The target was a RagB/SusD family nutrient uptake outer membrane protein from Prevotella sp.

Target sequence: MYSAIKDYNIFISSAQNYGNANADSKADADLYAGEALCFRAYSYMELVRHFAKAYNAATASSDLGVPLVIAYNQLEKPHRATVAKVYEQIKADLDQAASLGIADKKGKLRSELVTADVLNMLYARYYLDTKNNEKAAEYAEKVINSEAEYVVSSNADYK

Starting binder sequence: MSELEFKLRMLKRKYAFAYREYGFAKRFLKILPDNEYAKEFKKEEGEKLPSLEKAMEEVKKKMQ

Structure prediction before any mutation:
């Protein structure tokens, strides 16, 4: 899973550098960076769920989470961040993806794109993990129809 | 929700994620075609799709 995270870090950096050097492509490059940030946020949610204690507001700032690798240049093996810091980074990635244009990105159902509906699904999972049931329900409502309609069980329907 | 229904939903989520990652890599390589990390990532995510399809079909058969 950290191999994929290193790839996401490269994709974020490469897309942003490309957009900065190519103004006509900046909006698309920002969306690519936003998509990779969504992948990274999802991957860290999976890591912290598997290898750390569930979020608890009383203990999250001291409970050990997982190492955070968020830059391309290979860091020395970082120590485990706290559970609170891992979720803080997840939220920061989702917020940055939103600001790069994912929050306004429309897409067809069964799209291969990371869209606003995908971002809202990731926010719902983030808030569920961090025990904010009101926010989780709010974001889940935004996604319910789109998530239900992205049905892989009908692969013949992908035409 | 039955155990098989839960498993199928989890497989559908995994497939949807891999499908988006594969699609991302295809689009990314159109603008940065020499990126070796994106080439390998495309291959890895693309190779997951047939095995996830097979796993979903096996669960569907058991649900019949």
């Amino acid at each position: 899973m950290y191999s994929a995270i290193k790839d996401y870090n490269i994709f974020i950096s490469s897309a942003q550098n490309y957009g900065n050097a190519n103004a006509d492509s900046k909006a698309d490059a920002d969306l690519y960076a936003g998509e990779a940030l969504c992948f990274r946020a999802y991957s860290y949610m999976e890591l912290v769920r598997h290898f750390a204690k569930a979020y608890n507001a009383a203990t999250a700032s001291s409970d050990l989470g997982v190492p955070l690798v968020i830059a391309y240049n290979q860091l020395e093996k970082p120590h485990r961040a706290t559970v609170a810091k891992v979720y803080e980074q997840i939220k920061a990635d989702l917020d940055q993806a939103a600001s790069l244009g994912i929050a306004d990105k429309k897409g067809k159902l069964r799209s291969e794109l990371v869209t606003a509906d995908v971002l809202n699904m990731l926010y719902a999972r983030y808030y569920l993990d961090t025990k904010n049931n009101e926010k989780a329900a709010e974001y889940a409502e935004k996604v319910i129809n789109s998530e239900a309609e992205y049905v892989v069980s009908s692969n013949a329907d992908y035409k | 929700m039955s155990e098989l229904e839960f498993k199928l939903r989890m497989l559908k989520r995994k497939y949807a994620f891999a499908y988006r990652e594969y699609g991302f890599a295809k689009r990314f390589l159109k603008i940065l075609p020499d990126n070796e990390y994106a080439k390998e990532f495309k291959k890895e995510e693309g190779e997951k799709l047939p095995s996830l399809e097979k796993a979903m079909e096996e669960v569907k058969k058991k649900m019949q």

All structures and binding outcomes here were predicted from models of the complex, not measured.

## Candidate 1

K12I, Y19N and A38W together gave a large predicted loss. In the parent sequence, Lys12 had rested against target Val152 and Ser153, Tyr19 against Glu112, and Ala38 against Phe11. Tryptophan may have been too bulky for the alanine's place, but no reliable complex emerged to show this.

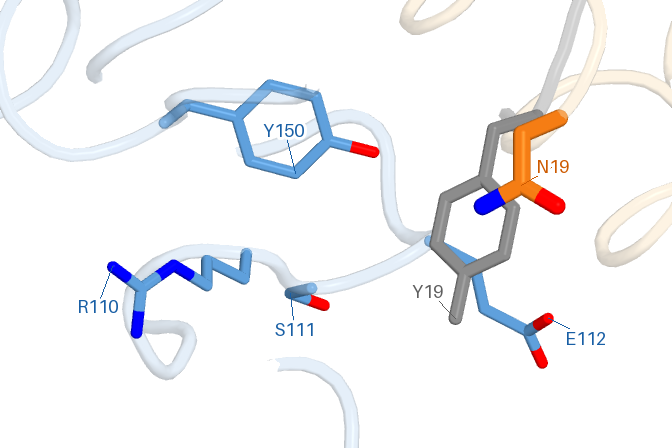
Y19N near target Ser111 and Glu112, overlaid on the earlier pose, with the old side chain gray, the new one orange and target residues blue. Each close-up shows one of several predicted models, with close polar atoms joined by dashes; a bond that most other predictions lack is treated as absent in the text.

## Candidate 2

R13F, Y19L and Y37R made a much poorer predicted binder. Binder Arg37 kept the tyrosine's contact with target Ile10 and added a salt bridge to Asp7. However, Leu19 only grazed target Glu112, and Phe13 found no lasting partner. Removing Arg13 from beside the like-charged target Arg49 and Arg125 did not rescue the combination.

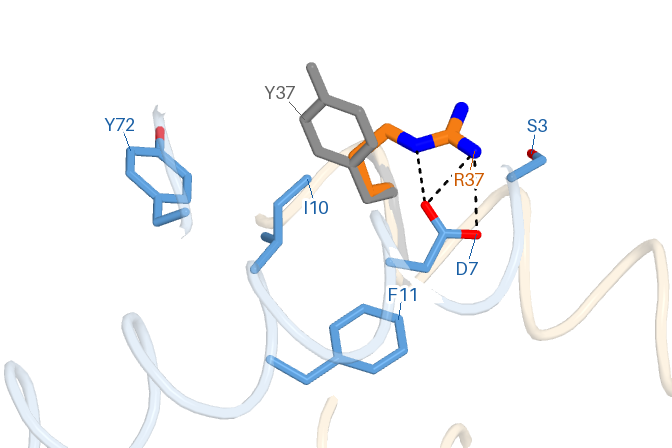
Y37R beside target Asp7, Ile10 and Phe11.

## Candidate 3

R13Q, A16I and Y37W were predicted to be strongly deleterious. The mutations removed a positive charge and enlarged two binder residues: Ala16, which had brushed target Val152, and Tyr37, which had lain against Ile10. The binder could not be placed reliably, leaving the cause open.

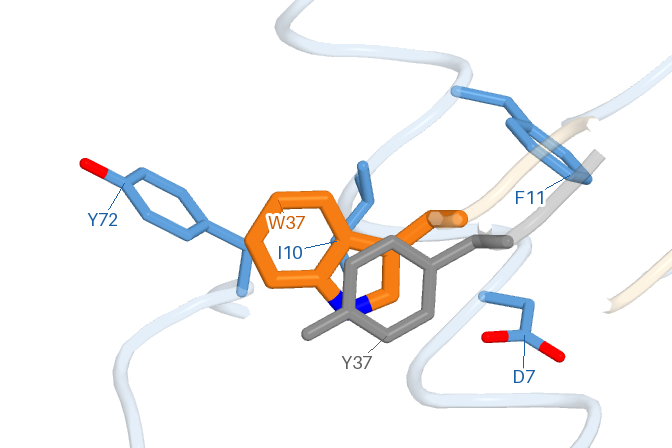
Y37W near target Asp7, Ile10 and Phe11.

## Candidate 4

Combining Y15W, Y19K and F24L produced a large predicted loss. Binder Tyr15 had lacked a stable contact and Tyr19 had touched target Glu112, whereas Phe24 had sat among target Phe11, Tyr32, Glu35 and Phe39. Leucine may have filled that aromatic site poorly, although the modelled complex was too uncertain to tell.

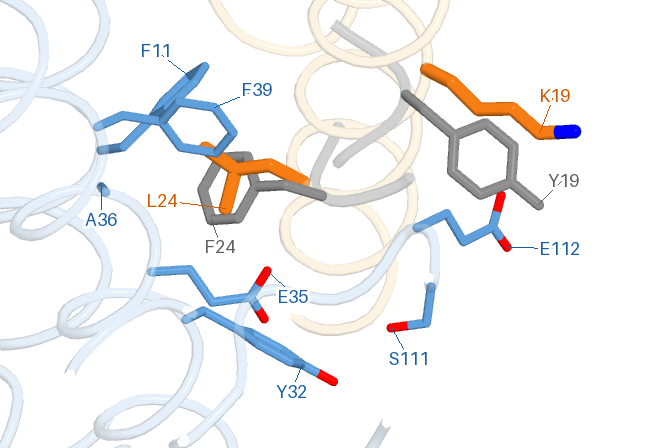
F24L and Y19K, with target Phe11, Tyr32, Phe39 and Glu112.

## Candidate 5

With F28V and Y37F, the design was a far poorer predicted binder. No dependable binding position was found. Binder Phe28 had leaned on target Phe11, which the shorter valine might not reach, while Y37F removed only a hydroxyl from the ring next to target Ile10.

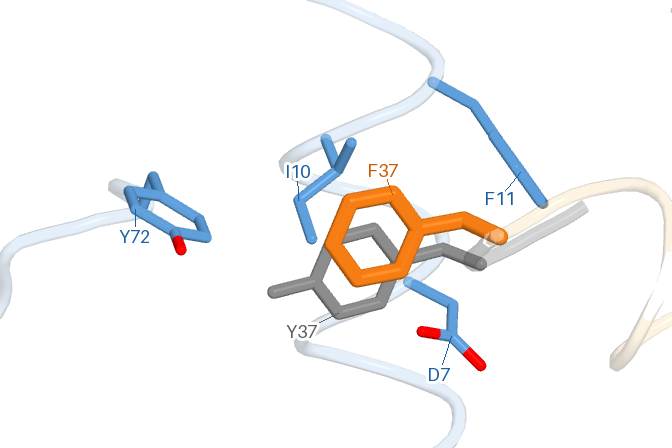
Y37F near target Asp7, Ile10 and Phe11.

## Candidate 6

Y15H, N35H and Y37R brought a predicted gain. In the binder's loop, Asn35 had only skimmed the target, but His35 lay against target Phe11 and hydrogen-bonded to Ser14. On the second helix, Arg37 again paired with target Asp7 while touching Ile10. Binder position 15 still had no regular partner, so the new polar interactions were the likelier contributors. This candidate became the parent sequence.

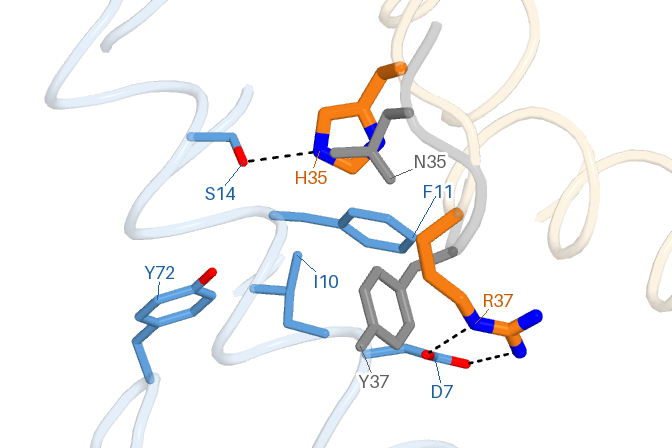
Y37R and N35H beside target Asp7, Ile10, Phe11 and Ser14.

## Candidate 7

R13N with H35W was predicted to be highly deleterious. Binder Trp35 covered target Ile10, Phe11 and Ser14 but lacked the histidine's hydrogen bond. In this parent sequence, Arg13 had formed a hydrogen bond to target Tyr42 and a salt bridge to Glu46, and the shorter asparagine kept neither. Either polar loss could have mattered.

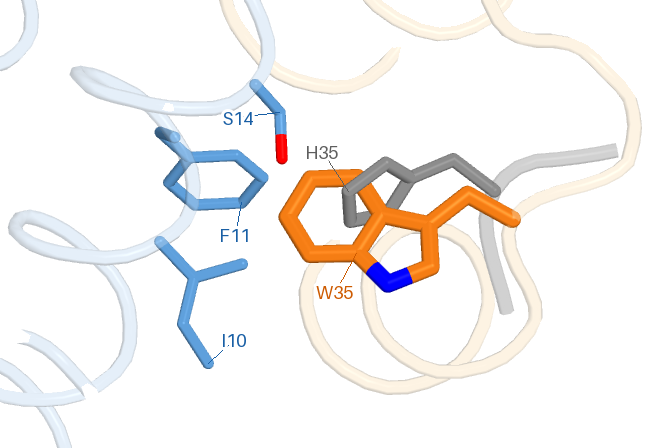
H35W beside target Ile10, Phe11 and Ser14.

## Candidate 8

A large predicted loss followed Y19P, G23L and I31V. Binder Pro19 and Leu23 both touched target Glu112, and Val31 still met Tyr18 and Tyr32. However, binder Lys26 lost its salt bridge to Glu112, and Ala38 came away from target Phe11. Proline cannot donate a backbone hydrogen bond and may have distorted the first helix.

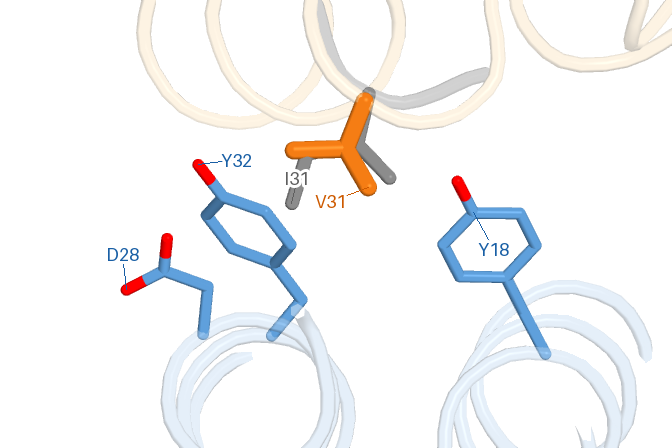
I31V near target Tyr18, Asp28 and Tyr32.

## Candidate 9

R20L and G46A yielded a better predicted binder. Leu20, on the first helix, retained contact with target Phe39, Glu112, Leu113 and Val114, while giving up Val118 and the arginine's hydrogen bonds to the target backbone. This largely hydrophobic site may have suited an uncharged side chain. Ala46 stayed clear of the target but could have stabilized the second helix. Both mutations were carried forward.

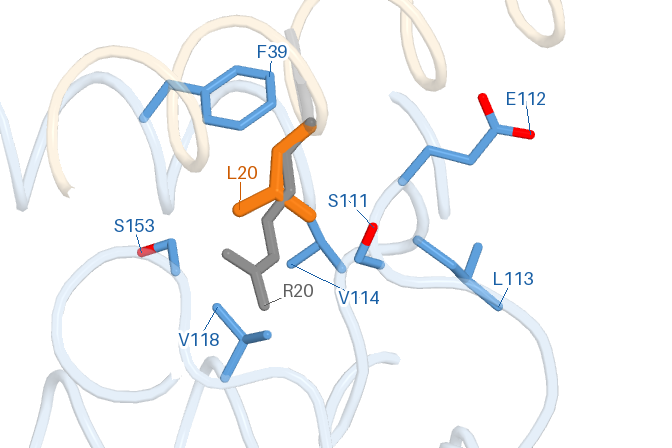
R20L among target Phe39, Glu112, Leu113 and Val114.

## Candidate 10

L20F and F24S made a much poorer predicted binder, with no trustworthy placement on the target. Binder Leu20 and Phe24 had both touched target Phe39, so the pair disturbed one hydrophobic cluster. Serine could replace little of the lost ring's surface, and the larger residue at position 20 may have fitted badly.

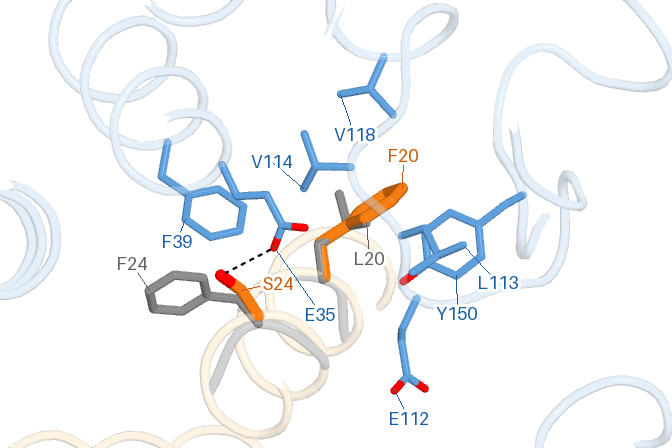
L20F and F24S near target Glu35, Phe39 and Leu113.

## Candidate 11

L8K and F41R were predicted to be roughly neutral. Binder Arg41 traded the phenylalanine's contact with target Tyr8 for Ala4, kept Phe11 and formed a salt bridge to Asp7. Lys8 lost a faint contact with target Tyr158. The binder shifted, gaining contacts through Arg13 and Phe17 but losing some through Phe24, Ile31 and Leu32, perhaps an even exchange. The parent sequence was retained.

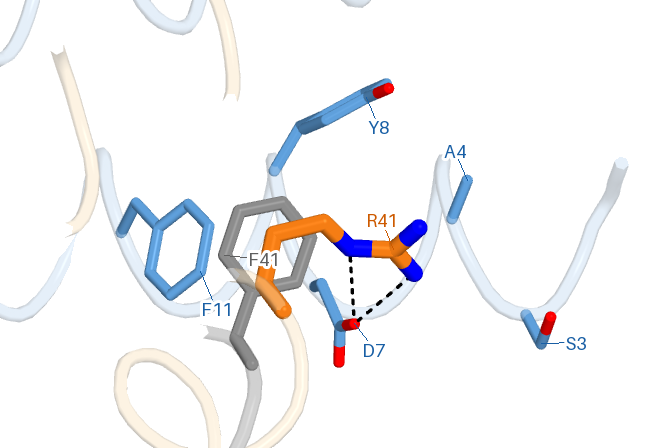
F41R beside target Ala4, Asp7, Tyr8 and Phe11.

## Candidate 12

Pairing R13N with F24Y caused a large predicted loss. Binder Tyr24 hydrogen-bonded to the backbone of target Tyr32, but neither it nor Ile31 kept its contact with a target alanine (Ala36 and Ala29, respectively). The added hydroxyl may have crowded the site. Asn13 again made no lasting contact, and the two effects could not be separated.

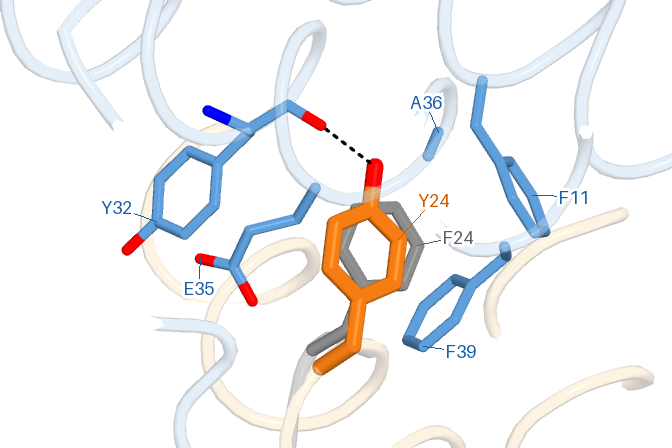
F24Y among target Phe11, Tyr32, Glu35, Ala36 and Phe39.

## Candidate 13

R9F and K12V were predicted to be severely deleterious. Binder Lys12 had lain along target Asp157 and Tyr158, and Arg9 had grazed Tyr158. Neither hydrophobic replacement held on to the target, suggesting that long, positive side chains suited this edge better.

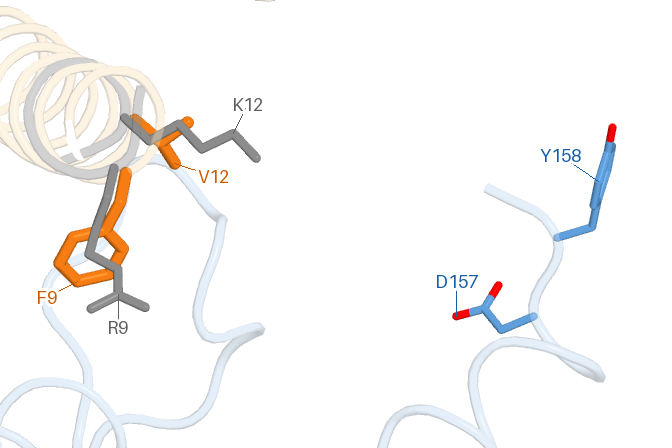
K12V and R9F near target Asp157 and Tyr158.

## Candidate 14

R9K plus I31V gave a poorer predicted binder. Lys9 lost the light touch on target Tyr158. Val31 stayed against target Tyr18 and Tyr32 but no longer reached Ala29, and neighboring binder Leu32 left Ser14. The smaller valine may have underfilled its site.

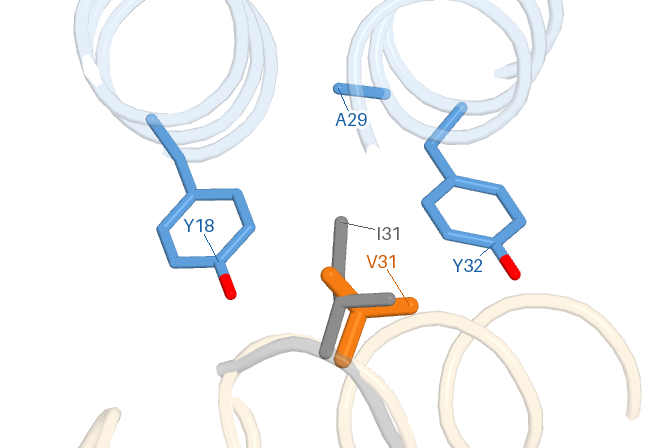
I31V beside target Tyr18, Ala29 and Tyr32.

## Candidate 15

H15N and R27Q led to a predicted loss. Binder Arg27 had touched target Tyr32 and Leu113, formed a salt bridge with Glu35 and hydrogen-bonded to the Glu112 backbone. The shorter, neutral glutamine kept only Tyr32. Since neither residue at binder position 15 engaged the target, R27Q was the more probable cause.

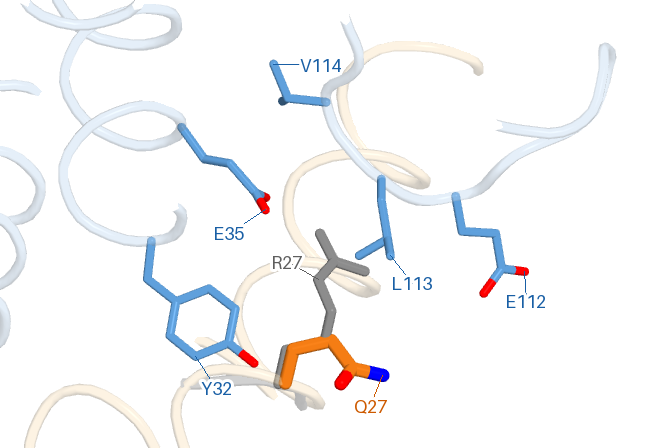
R27Q near target Tyr32, Glu35, Glu112 and Leu113.

## Candidate 16

R13Q and F41I resulted in a far poorer predicted binder whose position could not be modelled reliably. Isoleucine removed the binder ring that had covered target Asp7, Tyr8 and Phe11, without offering the salt bridge that arginine had made there. Once more, a sequence lacking binder Arg13 fared badly, despite that residue's proximity to target Arg125.

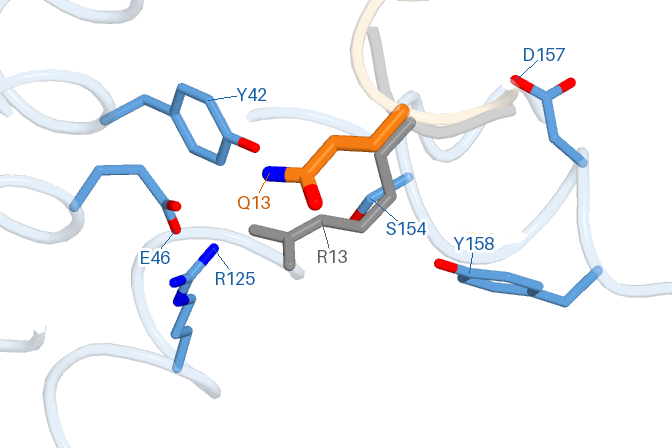
R13Q overlaid on the earlier pose, near target Tyr42, Glu46 and Arg125.

## Candidate 17

Y19L and I31M were predicted to be beneficial. Binder Met31 kept target Tyr18, Ala29 and Tyr32 and also reached Ala15, while binder Phe28 gained contact with Tyr32. Leu19 touched the target less than the tyrosine had, so the long, flexible methionine was the more apparent source of the gain. The pair entered the parent sequence.

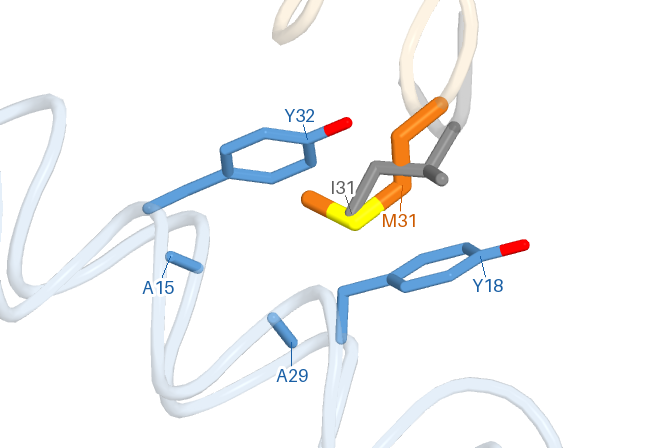
I31M among target Ala15, Tyr18, Ala29 and Tyr32.

## Candidate 18

L32M, E45R and P50I delivered a predicted gain and were kept. Binder Met32 met target Ser14 and Tyr18 as leucine had, Arg45 only brushed Ala4 and Tyr8, and Met31 lost Ala15. These contacts did not explain the result. Ile50 made no persistent contact, but replacing a proline may have steadied the binder's second helix.

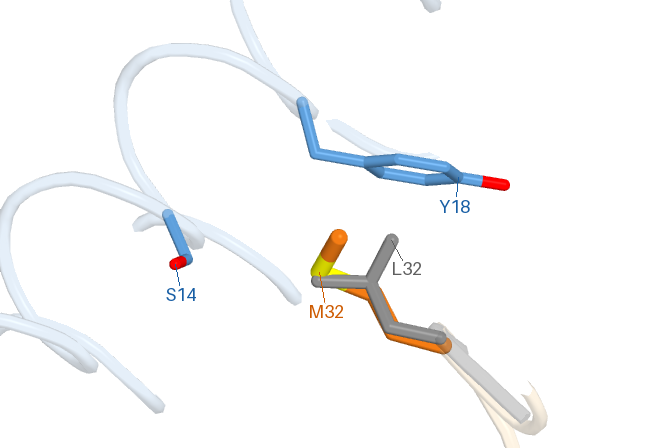
L32M beside target Ser14 and Tyr18.

## Final design

Candidate 18 was the best overall and a far better predicted binder than the starting sequence, with a confidently modelled interface. It carried Y15H, Y19L, R20L, I31M, L32M, N35H, Y37R, E45R, G46A and P50I.

Final binder sequence: MSELEFKLRMLKRKHAFALLEYGFAKRFLKMMPDHERAKEFKKERAEKLISLEKAMEEVKKKMQ

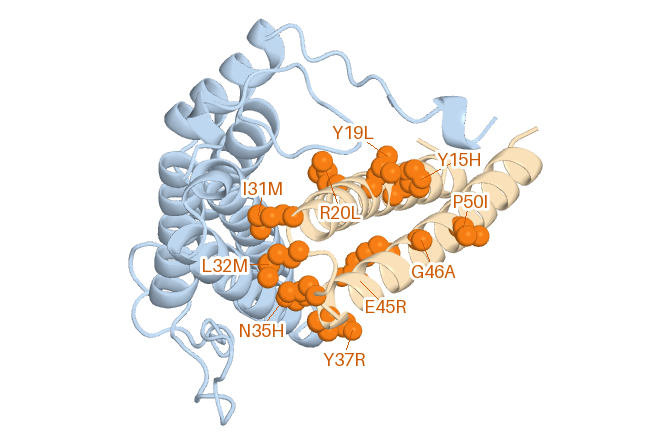
The final complex, with the target pale blue, the binder pale orange and side chains that differ from the start as orange spheres.

## What the predictions favored

The predictions favored hydrophobic side chains over target Phe11, Tyr18, Tyr32 and Phe39. The binder supplied phenylalanines at positions 17, 24, 28 and 41, leucine at 20, a small alanine at 38, and methionines at 31 and 32. Helix-friendly residues at binder positions 46 and 50 also accompanied predicted gains.

Polar partners surrounded this core. Binder Arg27 paired with target Glu35, Lys26 with Glu112, and Arg37 with Asp7. Binder His35 hydrogen-bonded to target Ser14, Glu21 to Tyr8, and Glu53 to Tyr158.

Because mutations were always combined, the warnings apply to combinations. Every candidate that replaced binder Arg13, Lys12 or Phe24 was a much poorer predicted binder, even though the first two were not prominent in the final interface. The predictions also disfavored candidates that shortened binder positions 27, 28 or 31, put tryptophan at 35, 37 or 38, or introduced proline into the first helix.